# Mutational Analysis of a Minibinder against a Primase/Polymerase N-Terminal Domain

## Sequences and binding site

The target was the DNA primase/polymerase bifunctional N-terminal domain-containing protein from *Streptacidiphilus*, and the binder was an 82-residue minibinder.

Target sequence: MSTESLFGDSWLRVQRRRARLGRAEAAAEYRSRWGWATELDGPAVHLLTGQGFDVLDVPEPAGCQALVRLERMGIRPGPVLASHGRAFFFVAPQTASRLPELLYRTGWDDAELDLLPHGSGSSVPAPPSPGARWLRPPTADHALRLPDPKLLLGTLAYASHQRAPELVGRR

Starting binder sequence: SVEEFFEEFYEAMDPIDSREERKLVRDIFFSFAFNEADRERRRRRNRHRRGRGRDNRYFYSSLERLLEFLRNFVLFFEFFFA

Modelled complex:
Amino acid sequence: MSTESLFGDSWLRVQRRRARLGRAEAAAEYRSRWGWATELDGPAVHLLTGQGFDVLDVPEPAGCQALVRLERMGIRPGPVLASHGRAFFFVAPQTASRLPELLYRTGWDDAELDLLPHGSGSSVPAPPSPGARWLRPPTADHALRLPDPKLLLGTLAYASHQRAPELVGRR
Amino acid sequence: SVEEFFEEFYEAMDPIDSREERKLVRDIFFSFAFNEADRERRRRRNRHRRGRGRDNRYFYSSLERLLEFLRNFVLFFEFFFA
Repeated sequence: MSTESLFGDSWLRVQRRRARLGRAEAAAEYRSRWGWATELDGPAVHLLTGQGFDVLDVPEPAGCQALVRLERMGIRPGPVLASHGRAFFFVAPQTASRLPELLYRTGWDDAELDLLPHGSGSSVPAPPSPGARWLRPPTADHALRLPDPKLLLGTLAYASHQRAPELVGRR
Repeated sequence: SVEEFFEEFYEAMDPIDSREERKLVRDIFFSFAFNEADRERRRRRNRHRRGRGRDNRYFYSSLERLLEFLRNFVLFFEFFFA
């Protein structure tokens, strides 16, 4: 234990306390407004998947492309979170355990997809976590009734699939 | 509804045993769905500008016809390549 930097440690301790209070308040709001389990992990506020929702996780550019296509088809996704180059699509719980079956049913089971499920035992960082932001913020009308992954999977798979150079030719 | 439409897509895919057939049907379906959604968006924008009213359900009718075609295509494919 070093006391030589007590003055600097006091200022750092104050700033850390303020940040922790802000994270604790955000976590409490996620719990109270939408019933989402939370955990503080260093500088991050984590939303725990596998209880009230699961997540389908794709590269952020792929997620943005998918959002445009879903909108044009009239499909309403749930909340969509971006962090560290990934987009996290909130979906109905138990999606992670059903994903292999759904990939098979849609013909994606042998494709190389940059698409990761998050279910029980996983979590995603949410604001005010560093680098996290909402692409589609939670609202009362879709945060409590999350979409069936069947509505989103094909569009997400197309956006995250490693393809021939003609990917831009999709309409 | 769009939810019912996607449920029908999954049901049409269920009897297909061949991986290559599933990929072909999936590609036909999503290519059509993406393209038709873009066309319907353009139709809605043009109707607003010109004041013309047309049946807003043309998009869903087109998708229902595609699903019927895909189901018949799968039955045809199974009959000749099974």

No binding was measured; every structure and every effect reported here was computed by a structure prediction model.

The site on the target combined helices and loops. Its helical part offered a hydrophobic patch around Met73 and Leu151, the basic residues Arg69, Arg72, Arg105 and Lys150, and the aromatic rings of Tyr104 and Tyr158. Its loops added Ile75, Trp108 and the acidic pair Asp109 and Asp110.

In the starting model, helix 1 of the binder laid Val2, Phe6, Tyr10 and Met13 along the target, with Glu7 and Asp14 paired to Lys150 and Arg105. Helix 2 brought Arg19, Arg22, Lys23 and Arg26 to the acidic loop and its surroundings, and placed Phe30 and Phe34 against Tyr158. Each variant below carried one mutation and was compared with the incumbent, the best design up to that point.

## Arg22Trp

Binder Arg22, on helix 2, packed on target Tyr104 and hydrogen-bonded to both its side chain and its backbone, while forming a salt bridge with target Asp109. Arg22Trp was predicted to hurt binding severely, and the incumbent was retained. The model no longer placed the variant reliably on the site. Tryptophan has no positive charge to offer Asp109, which probably accounted for part of the loss.

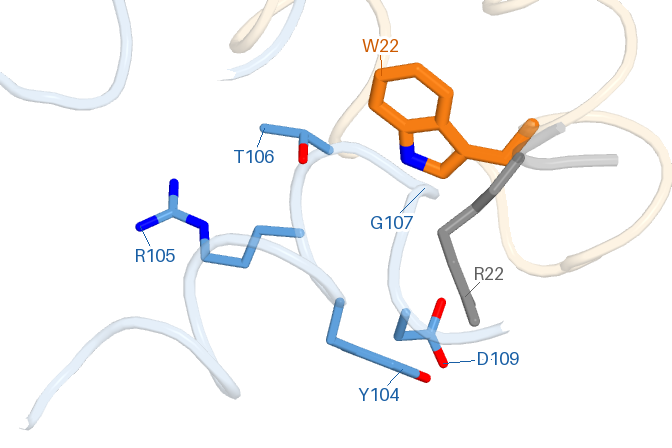
Close-up of Arg22Trp, with the old side chain in gray, the new one in orange and target residues Tyr104, Arg105, Thr106, Gly107 and Asp109 in blue. Dashes in these pictures mark polar contacts in a single prediction; the discussion ignores those that don't recur across predictions.

## Phe30Gln

Phe30, also on helix 2 of the binder, packed on target Gly154 and Tyr158. Modeling suggested that, upon Phe30Gln, the binder lost a great deal of affinity for the target, so the mutation was not carried forward. No dependable placement of Gln30 emerged. A likely reason was the exchange of an aromatic ring for a polar amide beside Tyr158.

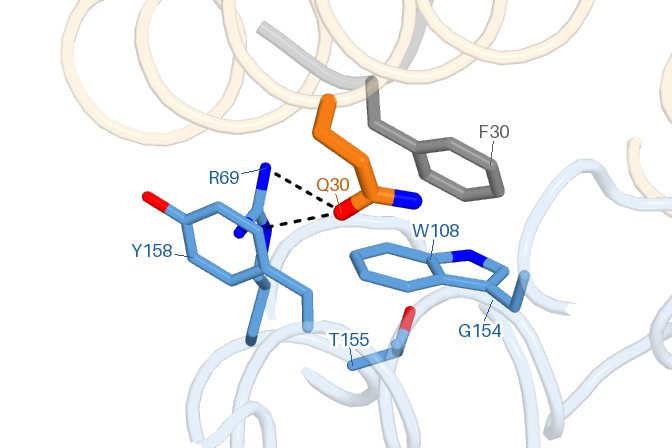
Close-up of Phe30Gln with target residues Arg69, Trp108, Gly154, Thr155 and Tyr158.

## Asn56Leu

Asn56, on helix 3 of the binder, had no lasting contact with the target. With Asn56Leu, the binder's predicted hold on the target became tighter, and the variant became the new incumbent. Leu56 itself made only marginal contact with target Met73 and Gly74. Elsewhere, binder Glu7 now packed on Lys150 and the Tyr60 side chain hydrogen-bonded to the backbone of Met73, while Val2 lost its packing on Ile75 and Arg26 its packing on Gly107. A nonpolar side chain plausibly suited the edge of the Met73 patch better than an amide, although the direct contact was slight.

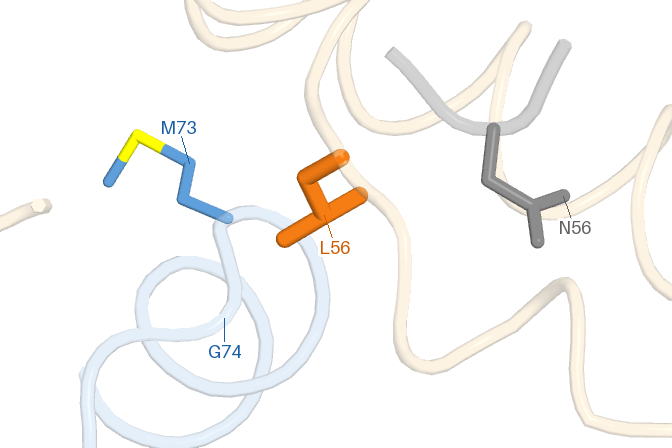
Close-up of Asn56Leu, the old binder laid onto the new pose, with target residues Met73 and Gly74.

## Phe30Trp

In the new incumbent, Phe30 still packed on target Gly154 and Tyr158. The interaction made by the Phe30Trp variant was predicted to lose much of its strength against the incumbent, which was kept. This happened even though Trp30 retained both contacts, added packing on Thr106 and Trp108, and hydrogen-bonded to the backbone of Thr106. Around it, Tyr10 lost its packing on Leu102 and Glu7 its packing on Lys150. The larger ring system may have been too bulky for the space that phenylalanine filled.

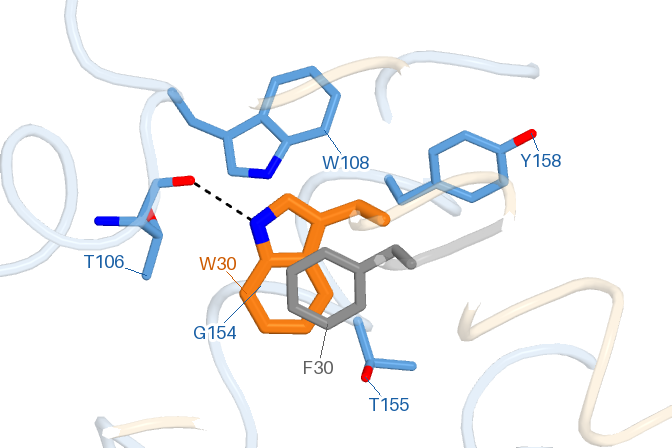
Close-up of Phe30Trp with target residues Thr106, Trp108, Gly154, Thr155 and Tyr158.

## Met13Glu

Met13, on helix 1 of the binder, packed on target Thr106. Met13Glu appeared in the model to be strongly detrimental to binding, and the incumbent stood. The prediction gave no trustworthy position for Glu13 at the interface. Replacing a nonpolar side chain with a charged one probably removed favorable packing there.

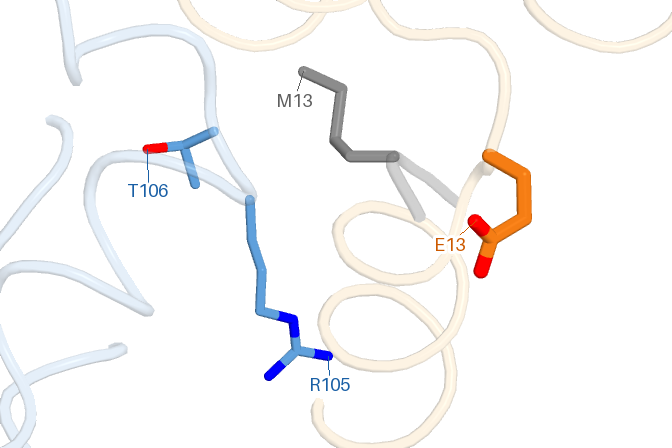
Close-up of Met13Glu, the variant laid onto the earlier design's pose, with target residues Arg105 and Thr106.

## Leu24Lys

Leu24, on helix 2 of the binder, made no lasting contact with the target. Modeling suggested that, upon Leu24Lys, the binder lost affinity for the target, and the mutation was dropped. Lys24 did not reach the target either. Asp27 gained a hydrogen bond to Tyr158, whereas Glu7 no longer packed on Lys150. These contacts did not clearly explain the result.

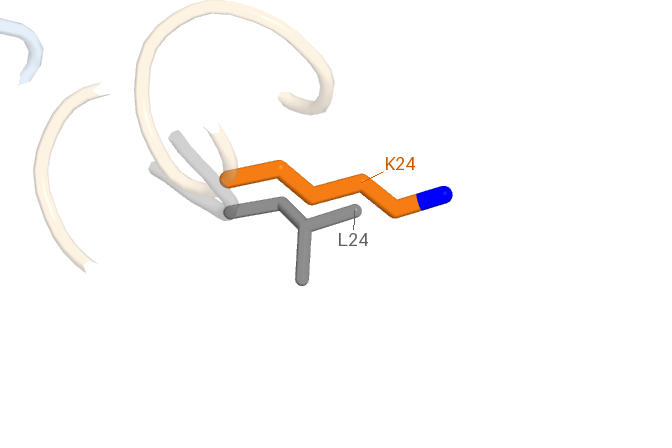
Close-up of Leu24Lys, where no target residue is close enough to be drawn.

## Arg47Lys

Arg47 lay in a loop of the binder, without lasting contact with the target. The predicted effect of Arg47Lys on the binder's hold was a tighter one, and this variant replaced the incumbent. Lys47 still made no lasting contact. Tyr60 now packed on target Met73, but Arg19 lost its salt bridge with Asp110. The mutation conserved positive charge, and the contacts left the source of the improvement unclear.

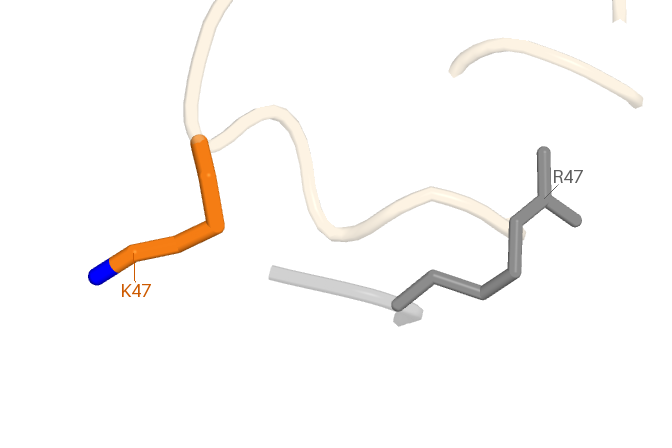
Close-up of Arg47Lys, the old binder laid onto the new pose, where no target residue is close enough to be drawn.

## Asp14Asn

Asp14, on helix 1 of the binder, formed a salt bridge with target Arg105. The interaction made by the Asp14Asn variant was predicted to be far weaker than the incumbent's, and the incumbent remained in place. Asn14 still hydrogen-bonded to Arg105. Val2 regained packing on Ile75, but Leu56 lost its packing on Gly74 and Tyr60 its hydrogen bond to the Met73 backbone. The likeliest local cause was the loss of the negative charge facing Arg105.

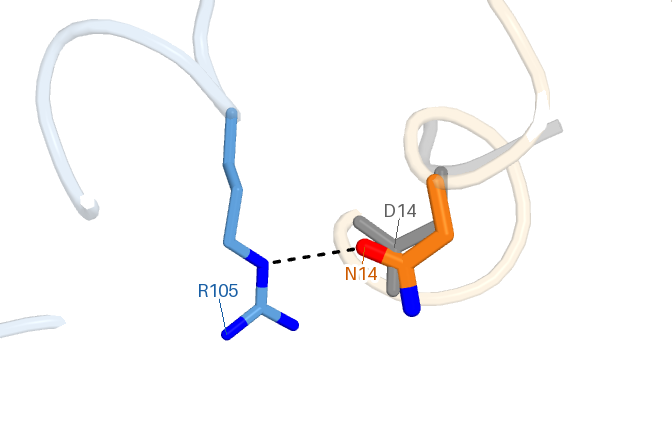
Close-up of Asp14Asn with target residue Arg105.

## Tyr10Asp

Tyr10, on helix 1 of the binder, packed on target Leu102, Arg105, Thr106 and Lys150. Tyr10Asp was expected to harm binding greatly and was rejected. The variant had no pose that the model could support with confidence. Aspartate could in principle have suited the nearby basic residues, but it is much smaller than tyrosine and lacks the ring, so broad packing was probably lost.

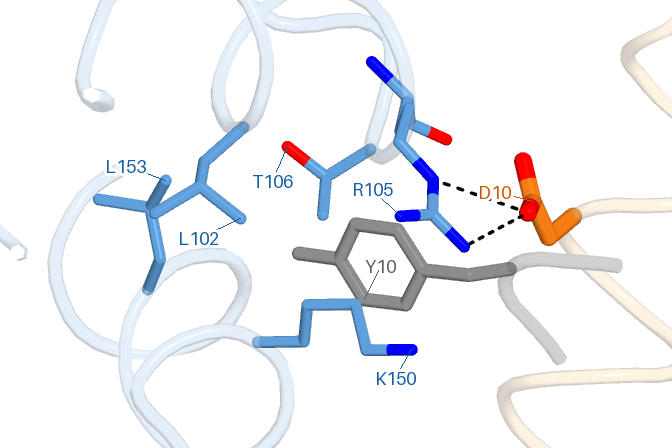
Close-up of Tyr10Asp with target residues Leu102, Arg105, Thr106, Lys150 and Leu153.

## Arg41Phe

Arg41, on helix 2 of the binder, packed on target Arg72 despite the like charges of the two residues. Modeling suggested that, upon Arg41Phe, the binder retained its affinity for the target, and the incumbent was left unchanged. Phe41 still packed on Arg72, and Arg19 regained a salt bridge with Asp110. Removing the like charge while preserving the packing evidently brought no clear net benefit in the model.

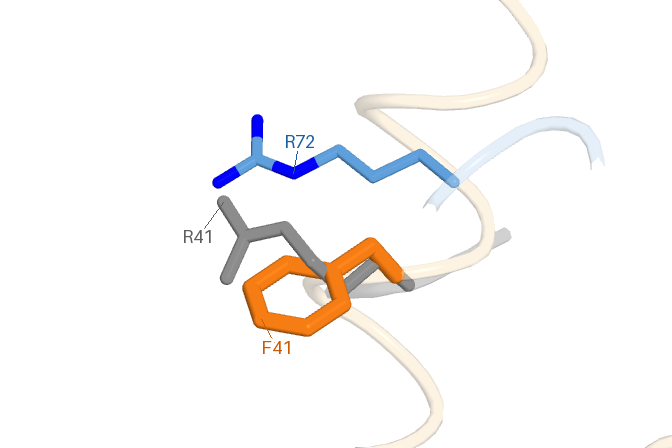
Close-up of Arg41Phe with target residue Arg72.

## Met13Asn

Met13 still packed on target Thr106 in the incumbent. With Met13Asn, the binder's hold on the target was predicted to be much looser, and the mutation was discarded. Asn13 could not be assigned a reliable pose. Because asparagine is uncharged, this variant suggested that polarity or lost nonpolar bulk, and not only the negative charge tested earlier, was poorly suited to the position.

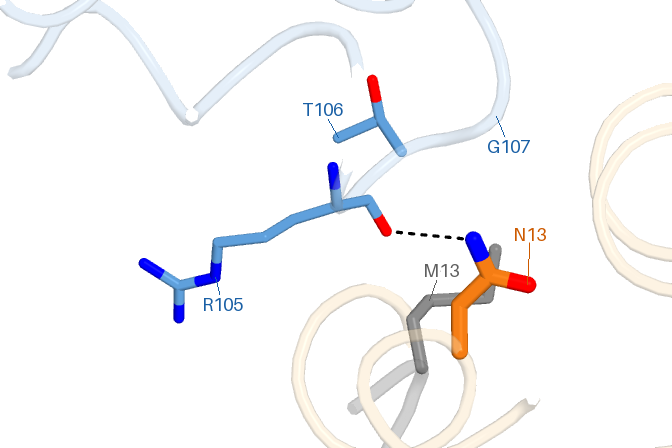
Close-up of Met13Asn with target residues Arg105, Thr106 and Gly107.

## Glu7Tyr

Glu7, on helix 1 of the binder, formed a salt bridge with target Lys150 but also sat near the like-charged Asp148. The interaction made by the Glu7Tyr variant was predicted to be weaker than the incumbent's, which was retained. Tyr7 hydrogen-bonded to Asp148 and packed on Asp148, Lys150 and Leu151. Arg19 also regained its salt bridge with Asp110, while Tyr10 lost packing on Leu102 and Tyr60 its hydrogen bond to the Met73 backbone. Losing the charge pair with Lys150 may have outweighed the new contacts.

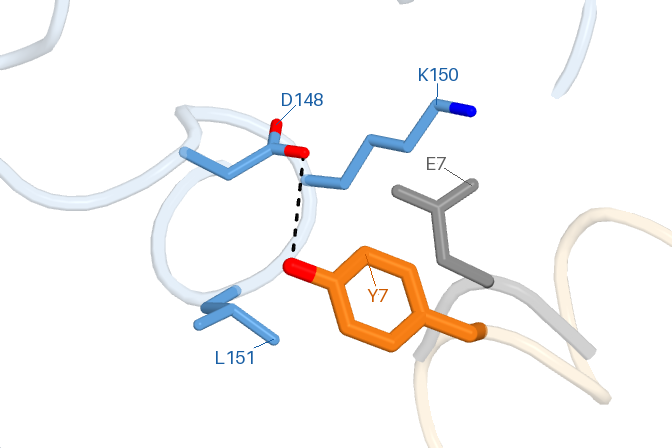
Close-up of Glu7Tyr with target residues Asp148, Lys150 and Leu151.

## Val2Trp

Val2, near the start of helix 1 of the binder, had only light contact with target Gly74, Ile75 and Leu151. Val2Trp was predicted to be highly damaging to binding, and the incumbent was not replaced. Trp2 packed on Met73 and Ile75, but Phe6 shifted its packing from Leu151 to Met73 and Tyr10 lost its contact with Leu102. The much larger side chain may have disturbed its neighbors more than its own packing could repay.

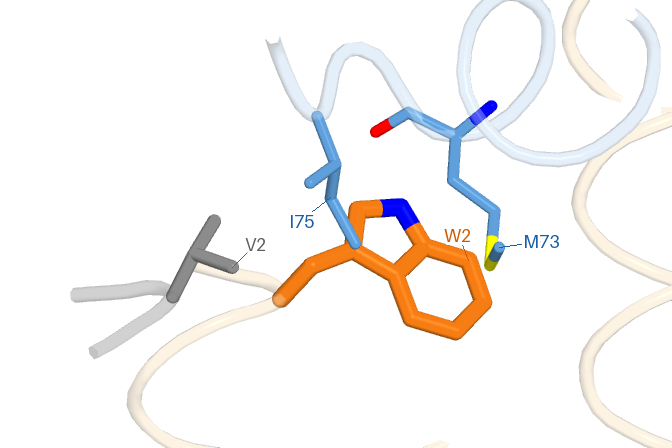
Close-up of Val2Trp, the old binder laid onto the new pose, with target residues Met73 and Ile75.

## Glu20Asp

Glu20, on helix 2 of the binder, lay close to target Asp110, which carries the same charge. Modeling suggested that, upon Glu20Asp, the binder held the target about as well as before, and the mutation was not adopted. Asp20 made no lasting contact with the target. The shorter side chain probably eased a minor repulsion without adding a favorable interaction.

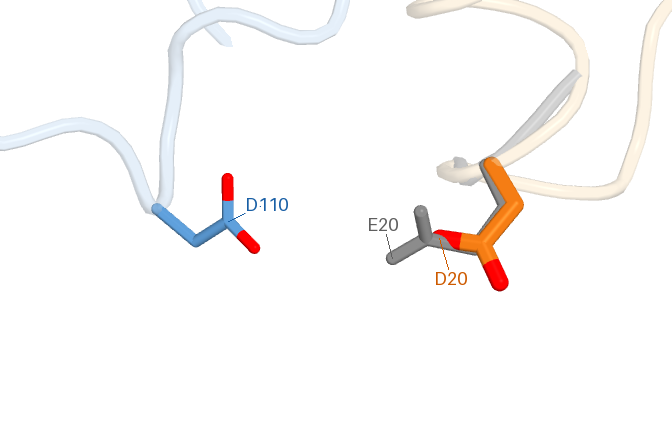
Close-up of Glu20Asp with target residue Asp110.

## Asp27Leu

Asp27, on helix 2 of the binder, hydrogen-bonded to target Tyr158 through both its side chain and its backbone. The predicted effect of Asp27Leu was a far looser hold on the target, and the incumbent was kept. Leu27 made no lasting contact. Its nonpolar side chain cannot form a hydrogen bond to Tyr158, which plausibly contributed to the loss.

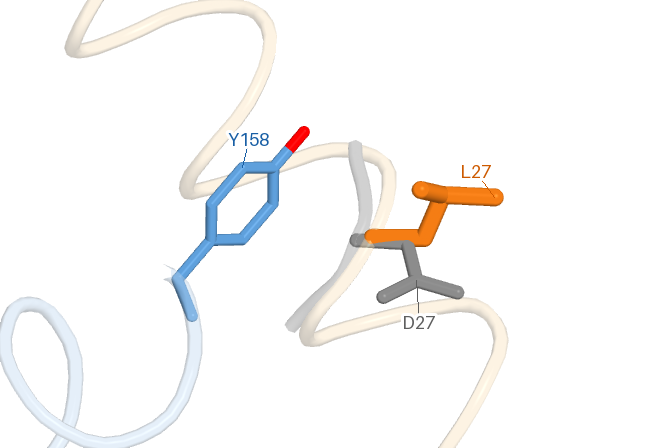
Close-up of Asp27Leu with target residue Tyr158.

## Arg26Leu

Arg26, on helix 2 of the binder, packed on target Trp108, and its side chain hydrogen-bonded to the backbone of Gly107. The interaction made by the Arg26Leu variant was predicted to lose most of its strength against the incumbent, and the mutation was not kept. The model settled on no credible pose for Leu26. Leucine could not replace the hydrogen bond to Gly107, a probable part of the cause.

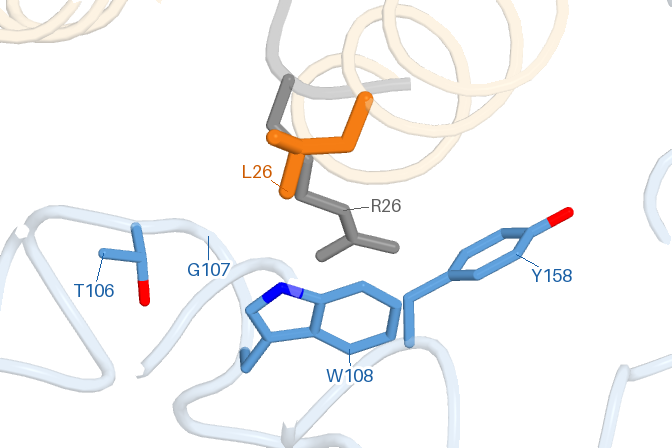
Close-up of Arg26Leu with target residues Thr106, Gly107, Trp108 and Tyr158.

## Final design

The best design overall was the incumbent carrying Asn56Leu and Arg47Lys. It was predicted to bind far better than the starting design, with a confidently modeled interface.

Final binder sequence: SVEEFFEEFYEAMDPIDSREERKLVRDIFFSFAFNEADRERRRRRNKHRRGRGRDLRYFYSSLERLLEFLRNFVLFFEFFFA

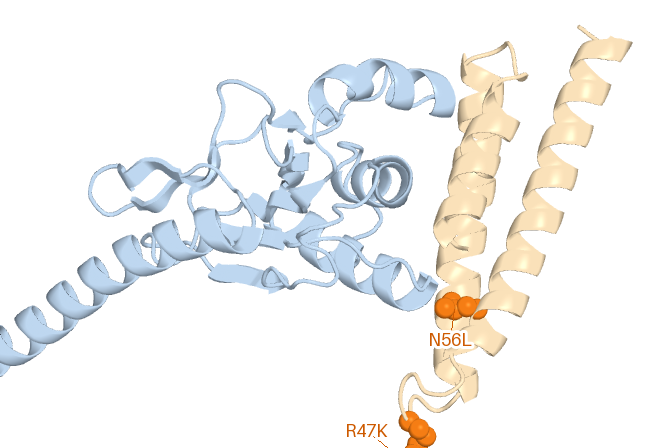
The whole final complex, with the target in pale blue, the binder in pale orange and the side chains that differ from the start as orange spheres.

## What this target wants from a binder

The predictions favored a charge-matched, closely packed two-helix interface, supplemented by helix 3 near Met73. On helix 1, they favored tyrosine at position 10, methionine at 13 near Thr106, and acidic residues at 7 and 14 opposite Lys150 and Arg105. Polar replacements at 13 and the neutral amide at 14 were unfavorable, as was a bulky tryptophan at position 2.

On helix 2, the predictions favored arginine at 22 and 26 by Tyr104, Asp109, Gly107 and Trp108, aspartate at 27 for Tyr158, and phenylalanine at 30. At position 30, both a polar side chain and a larger aromatic one were unfavorable, so aromatic character alone was not enough. Positions 20 and 41 tolerated the changes tested.

Away from the main contacts, leucine at 56 and lysine at 47 were favored, the latter for no evident reason, while lysine at 24 was not. For a new binder, the predictions favor keeping the charge pairs and fitted side chains, and avoiding added bulk whose new contacts come at the expense of neighboring ones.